# Reading a nanobody interface on a DUF5615 protein

Our starting design was a nanobody that sat across a helix and a neighbouring strand of its target, a DUF5615 domain-containing protein from an Acidimicrobiales bacterium. Every structure and binding effect described here was computed rather than measured.

Target sequence: MRLLIDEMHSPRVAEALRADGWDAVALAEDGTLRGSPDARLLAVAVEAGRTMVTEDNGDFLRLAHLSRSEGNAHCGIIITASTRFYRGSVAYPNNLIEALRRFLAAPPVDGDTWVWWLS

Starting nanobody: EVQLVESGGGLVQPGGSLRLSCAASGSISSFYLMAWYRQAPGKGRELVAGIVYDDTTLYADSVKGRFTISRDNAKNTLYLQMNSLRPEDTAVYYCAFSDGQLVRLDNLDYWGQGTLVTVSS

Predicted complex (target, then binder):
């Protein structure tokens, strides 16, 4: 599974997952995508064959549904709820890195167009 | 198993308001996504509004600013307040819930039977 991590998350998340041998990139590592609309970021993930990792964001869910209703698939969306992975917490980003490690080791999903709330 | 029953549909003039209710047979506090969909004659079913377990809301562009989704966990009820109704809002409205961490937005886990909303002068 190949991840694209939203720009709101620390670049240390993608770095740690790559050190483990996972294929993960962060939007924060590509300055040309900074400030892009959510529709563009979702399209980038689909074109790259990557699962989007993003905070609980109604706009991403709406755009994913609209794209699906037009017959387009996406490679999955992982929601990192701010109540679980609060970026101001001392536990962050290590708590997110650990949760993604568990998910990647045994993904509870298959196919496309799924949304998963990470725990 | 949860059963969902919609109510509050009816005939209303353009510019009018309706409030839809979705009564659940059990607790709604543990659902990850609770949503309203609609299906107009000859069209596919579309997402209208959703509320996530943490109260994050989402709306279709066509209803944003006119419709408000809400819930009352004590009454196990999901609501859709529909204001400034237009003829193109005419559809059967369904509530649907997903109880797991895995959600497929084109096919949620539980569905009601629907309530008809007709907006006509």
């Amino acid at each position: 599974m190949r991840l694209l991590i939203d720009e709101m998350h620390s670049p240390r998340v993608a770095e740690a997952l790559r050190a483990d041998g996972w294929d993960a990139v962060a939007l924060a590592e590509d300055g040309t995508l900074r400030g892009s609309p959510d529709a563009r970021l979702l399209a980038v993930a689909v074109e790259a064959g990557r699962t989007m990792v993003t905070e609980d964001n109604g706009d991403f869910l709406r755009l994913a549904h609209l794209s699906r209703s037009e017959g387009n698939a996406h490679c999955g969306i992982i929601i990192t709820a701010s109540t679980r992975f609060y970026r101001g917490s001392v536990a962050y980003p290590n708590n997110l890195i650990e949760a993604l490690r568990r998910f990647l080791a045994a993904p509870p999903v298959d196919g496309d167009t799924w949304v998963w709330w990470l725990s | 198993e949860v059963q969902l029953v919609e109510s509050g549909g009816g005939l209303v003039q353009p510019g009018g308001s309706l409030r839809l209710s979705c009564a659940a047979s059990g607790s709604i506090s543990s659902f990850y996504l609770m949503a309203w969909y609609r299906q107009a004659p000859g069209k596919g079913r579309e997402l209208v509004a959703g509320i996530v377990y943490d109260d994050t809301t989402l709306y279709a562009d066509s209803v944003k600013g006119r419709f408000t989704i809400s819930r009352d966990n004590a009454k196990n009820t999901l609501y859709l307040q529909m204001n400034s109704l237009r003829p193109e809002d005419t559809a059967v409205y369904y509530c649907a819930f997903s109880d797991g961490q895995l959600v497929r937005l084109d096919n949620l886990d539980y569905w009601g039977q629907g309530t008809l909303v007709t907006v006509s002068s």

Numbering is sequential along each chain, not by an antibody scheme. The nanobody's CDR3 ran alongside the strand, with Q101 and V103 hydrogen-bonded, backbone to backbone, to target W117 and V115. Binder Y32, V52 and Y53 gathered around that tryptophan, while L58 and L105 leaned on the helix. Binder D61, R104 and D106 formed salt bridges with target R62, D110 and R68, respectively.

All mutations were in the nanobody, and each design was compared with the best so far, which we will call the baseline.

## 1. L102T/D106F

L102T/D106F was predicted to be strongly deleterious. Binder L102 had rested against target W114 and W116, and D106 had paired with target R68. The mutant could not be placed reliably, so lost hydrophobic surface and lost charge are only plausible explanations.

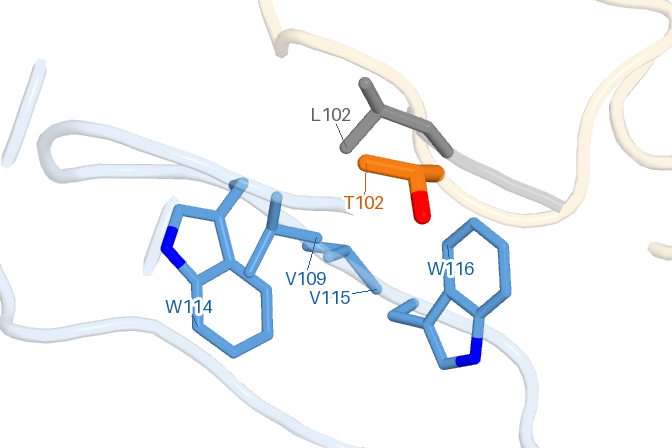
L102T laid onto the earlier pose near target W114 and W116, with the old side chain gray, the new one orange and target residues blue. Here and below, any dashes link polar atoms that lie close in one sampled model; the text follows the consensus of the predictions, so the two can differ.

## 2. V103M

With V103M, predicted affinity was higher, and this became the baseline. Methionine kept the backbone bond to target V115 and the contact with W117, while also nestling against L61 and V115. The longer side chain probably filled space between helix and strand. Binder Y53 also reached target A81.

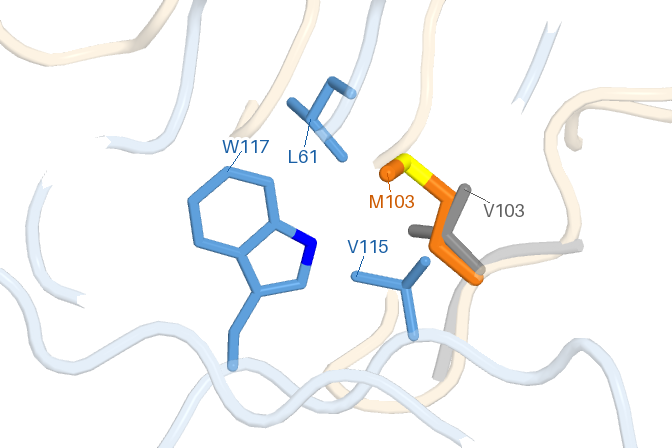
V103M among target L61, V115 and W117.

## 3. Y32D/G100V

Y32D/G100V lowered predicted affinity sharply. Binder Y32 had lain against target W117, which G100 only grazed. No dependable pose emerged; a carboxylate may have suited the tryptophan poorly, or valine may have restricted the loop.

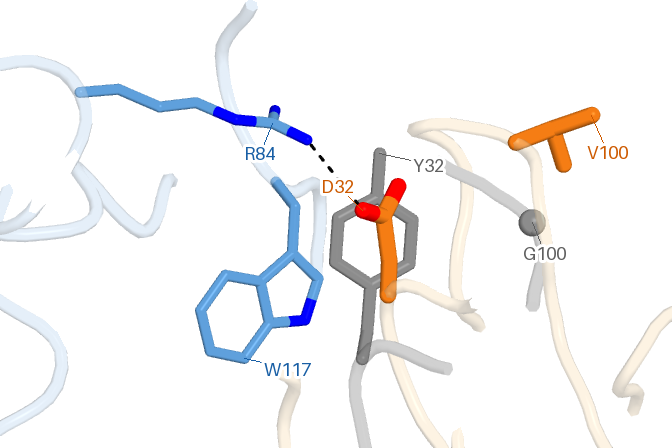
Y32D/G100V with target R84 and W117.

## 4. V52L/L105V

For V52L/L105V, predicted affinity was far lower. Binder V52 had touched target W117, and L105 had touched target L61 and H65. The new binding geometry was too uncertain to show whether added bulk or shortened reach mattered.

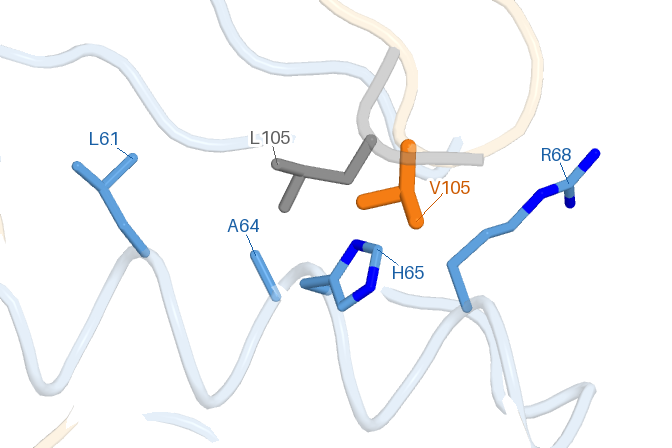
L105V near target L61, A64, H65 and R68.

## 5. Y32F/Y59M

The prediction for Y32F/Y59M was strongly deleterious. Phenylalanine still met target W117, and methionine, like the tyrosine before it, only skimmed the helix. However, binder Y53 lost target A81 and W117, and binder D61 approached the similarly charged target D59. The cost may therefore have been indirect.

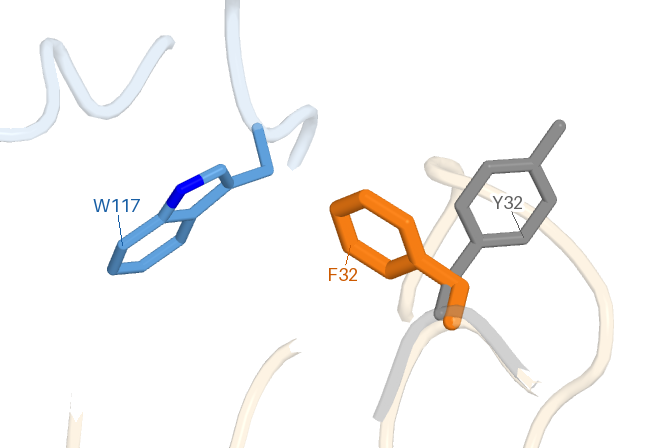
Y32F beside target W117, with the old binder laid onto the new pose.

## 6. L58F/L105V

L58F/L105V was predicted to be beneficial, and both mutations joined V103M in the baseline. Phenylalanine retained target G58 and L61 and added R62 and H65, suggesting that a broad ring suited this helix face. V105 left the helix for target S67, R68, N72 and T113, forming a backbone bond with T113.

The framework settled differently too: binder Y37 and R45 gained hydrogen bonds to target H65 and S67, while L47 lost its bond to H65. Binder M103 parted from target W117, and the D106 salt bridge opened. L105V had also appeared in design 4, so its partner mutation evidently mattered.

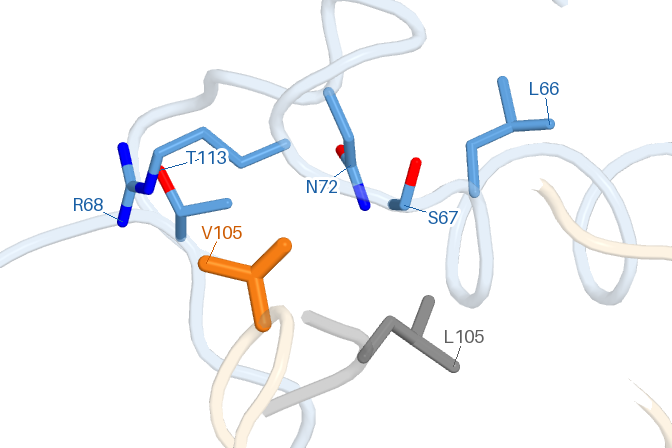
L105V near target S67, R68, N72 and T113, with the old binder laid onto the new pose.

## 7. Y32V/Y59W

Y32V/Y59W gave much lower predicted affinity. Valine kept contact with target W117, and the new tryptophan merely brushed L66. But the nanobody shifted, breaking the hydrogen bonds from its Y37 and R45 and bringing its D61 near target E70, another acid.

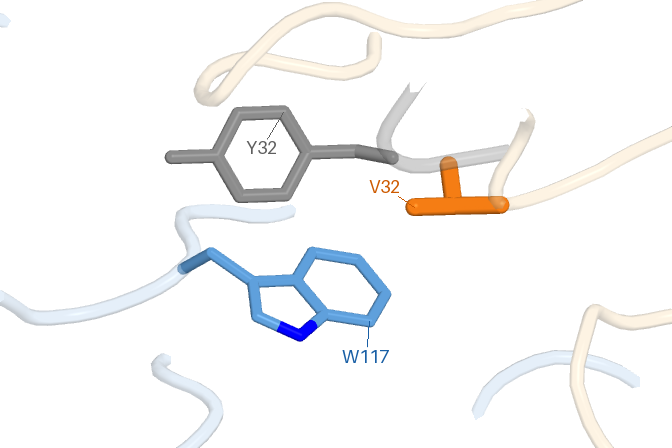
Y32V beside target W117.

## 8. D106E

On its own, D106E was predicted to be highly deleterious. Aspartate had contacted target S67 and R68 and hydrogen-bonded to the R68 backbone; glutamate simply lay against R68. Binder V105 also traded target N72 and T113 for H65. With charge unchanged, side-chain length was the likely issue.

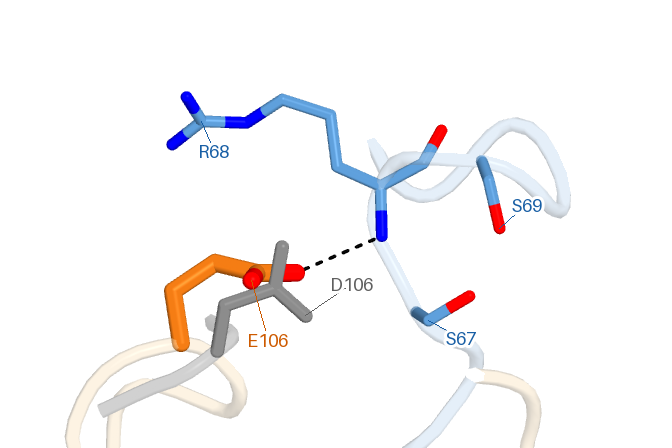
D106E alongside target S67, R68 and S69.

## 9. T56I/M103I

T56I/M103I raised predicted affinity, and both mutations were carried into the baseline. Binder I56 kept target L61 and added target D56. I103 preserved the backbone bond to target V115 but exchanged methionine's packing against H65 and V115 for W117.

Meanwhile, binder D106 regained its salt bridge, and V105 moved from target R68, N72 and T113 to H65. Better hydrophobic fit is a reasonable inference, although neither isoleucine can take the credit alone.

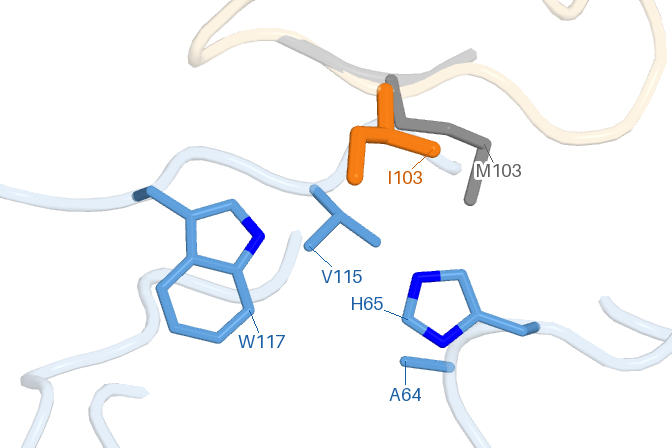
M103I among target A64, H65, V115 and W117.

## 10. F58H/Q101V

After F58H/Q101V, predicted affinity fell steeply, and the pose was unresolved. Binder F58 had covered the helix, while Q101 had hydrogen-bonded to target W117 and S119. Histidine is more polar than phenylalanine, and valine's side chain cannot hydrogen-bond, so either could have contributed.

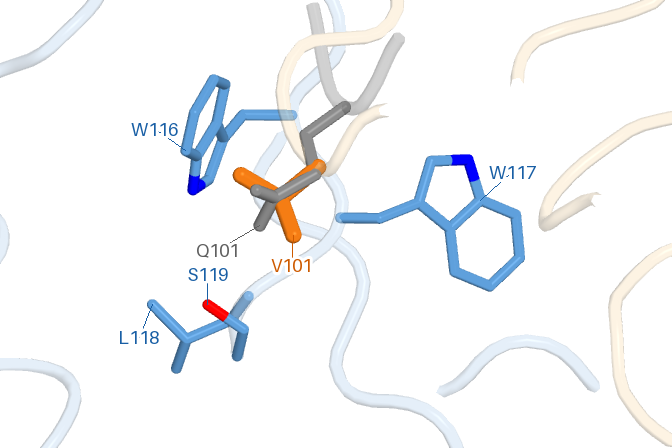
Q101V near target W116, W117, L118 and S119.

## 11. L102M/V105T

L102M/V105T was predicted to be deleterious. Methionine extended beyond target W116 to V109 and W114, and threonine kept valine's contact with H65. Binder I103 lost target W117, but the contacts offered no clear explanation.

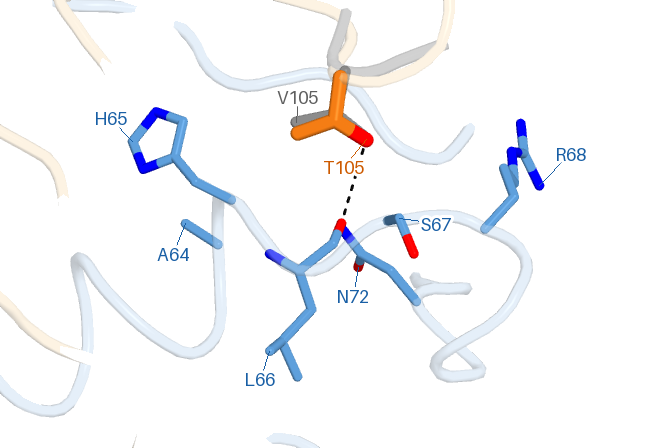
V105T near target H65, S67, R68 and N72.

## 12. Q101R

Q101R was predicted to be neutral, leaving the baseline unchanged. Arginine maintained the backbone pairing with target W117 and replaced the S119 hydrogen bond with one to the L118 backbone. It also approached the positive target R84, while binder I103 lost W117. These changes may have roughly cancelled.

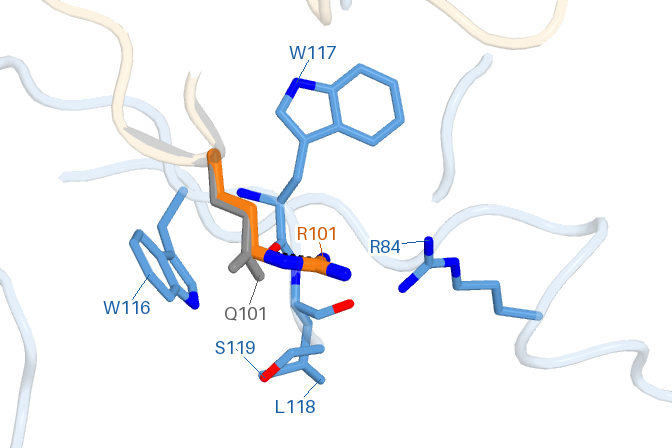
Q101R with target R84, W117, L118 and S119.

## 13. F58Q/R104N

Predicted affinity for F58Q/R104N was far lower, with no trustworthy placement. Glutamine removed the ring that had covered the helix. Binder R104 had paired with target D110, bonded to the backbone of D110 and D112, and touched W114; a short, neutral asparagine probably could not do the same.

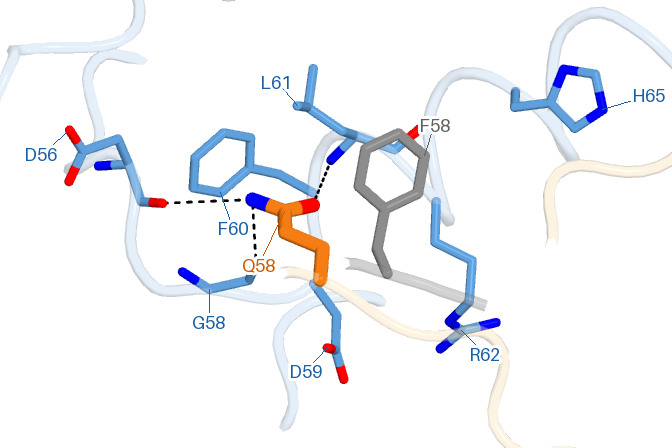
F58Q near target G58, L61, R62 and H65.

## 14. I56T/Q101E

I56T/Q101E came out as strongly deleterious in the prediction. Threonine touched target N57 instead of D56 and L61. Glutamate kept the backbone pairing with target W117 but lost glutamine's other hydrogen bonds, perhaps because its side chain lacks a donor. Binder L33 also lost target H65, and R45 lost its bond to target S67.

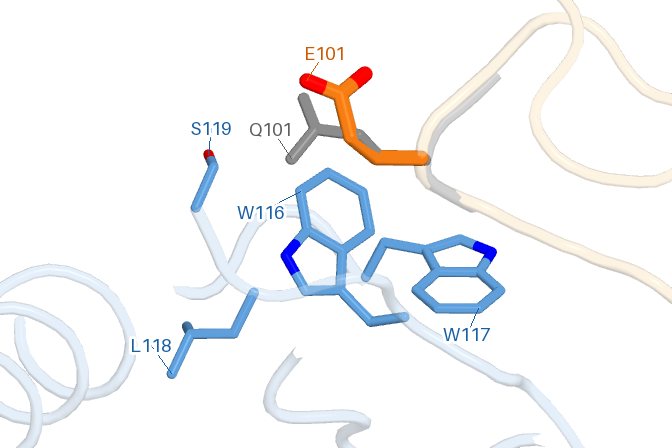
Q101E beside target W116, W117, L118 and S119.

## 15. V52A/F58Y

V52A/F58Y left predicted affinity much lower. Alanine retained target W117 but no longer reached L61, while tyrosine covered the same helix residues as phenylalanine. Binder L33 and R45 again lost target H65 and S67. Either a gap or the added hydroxyl might have disturbed the seating.

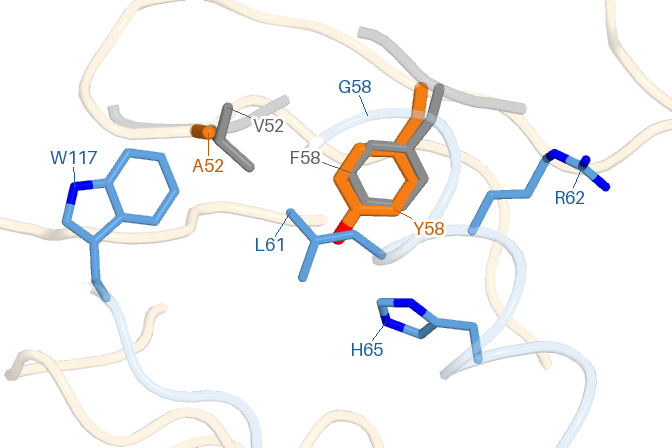
V52A/F58Y with target G58, L61, R62, H65 and W117.

## 16. L33E/I56V

L33E/I56V was predicted to be very deleterious. Glutamate replaced leucine's nonpolar contact with target H65 by hydrogen bonds to H65 and W117, and valine kept target L61 while swapping D56 for N57. Binder R45 lost its bonds to target S67 and S69. The new bonds may not have repaid the cost of taking a charge out of water.

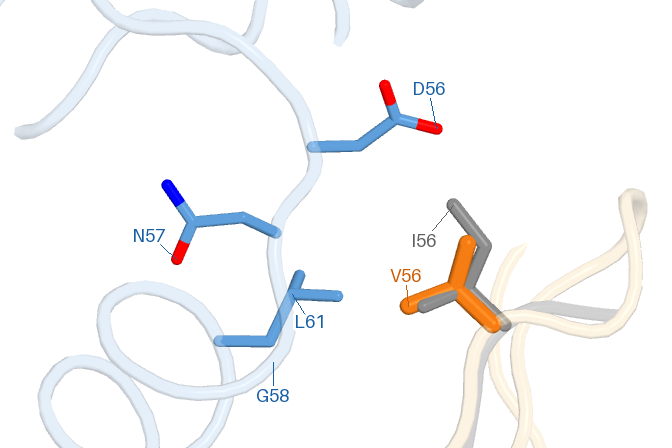
I56V near target D56, N57, G58 and L61.

## 17. Y32F/I103L

Y32F/I103L produced a large drop in predicted affinity. Phenylalanine stayed against target W117, whereas leucine left it for V115, keeping the backbone bond. Binder L33 and R45 lost target H65 and S67 here too. Y32F was shared with design 5, hinting that the hydroxyl mattered, but it was never tested alone.

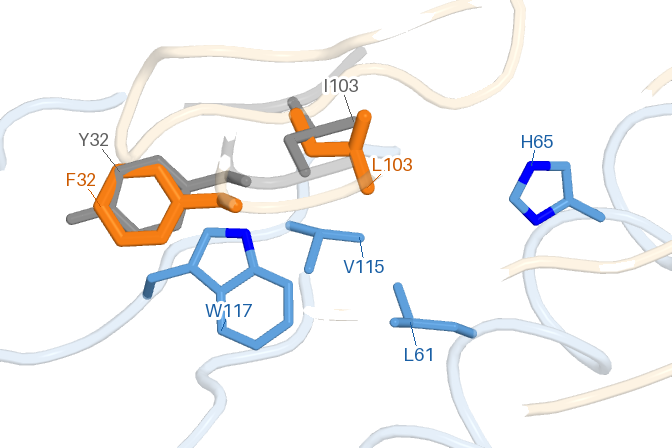
Y32F/I103L with target L61, H65, V115 and W117.

## What this target wants

The best overall was design 9, which differed from the start by T56I/L58F/V103I/L105V and had far higher predicted affinity.

Final nanobody: EVQLVESGGGLVQPGGSLRLSCAASGSISSFYLMAWYRQAPGKGRELVAGIVYDDITFYADSVKGRFTISRDNAKNTLYLQMNSLRPEDTAVYYCAFSDGQLIRVDNLDYWGQGTLVTVSS

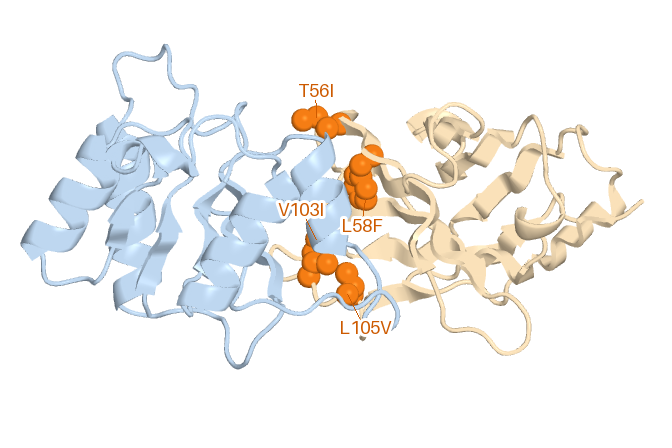
The whole final complex, with the target pale blue, the binder pale orange and the side chains that differ from the start as orange spheres.

Along the target strand, the predictions favor backbone pairing through binder positions 101 and 103, with a long hydrogen-bond donor, glutamine or arginine, at 101 and a hydrophobic isoleucine or methionine at 103. Over the helix and target W117, they favor a largely nonpolar surface of binder Y32, L33, V52, I56, F58 and V105, with L102 against target W116. At the edges, they favor keeping binder R104 opposite target D110, the short D106 beside target R68, and the framework hydrogen bonds from Y37 and R45.

They disfavor lengthening D106 and, on the less certain evidence of paired mutations, putting polar or charged residues on the nonpolar surface, resizing V52 or replacing Y32.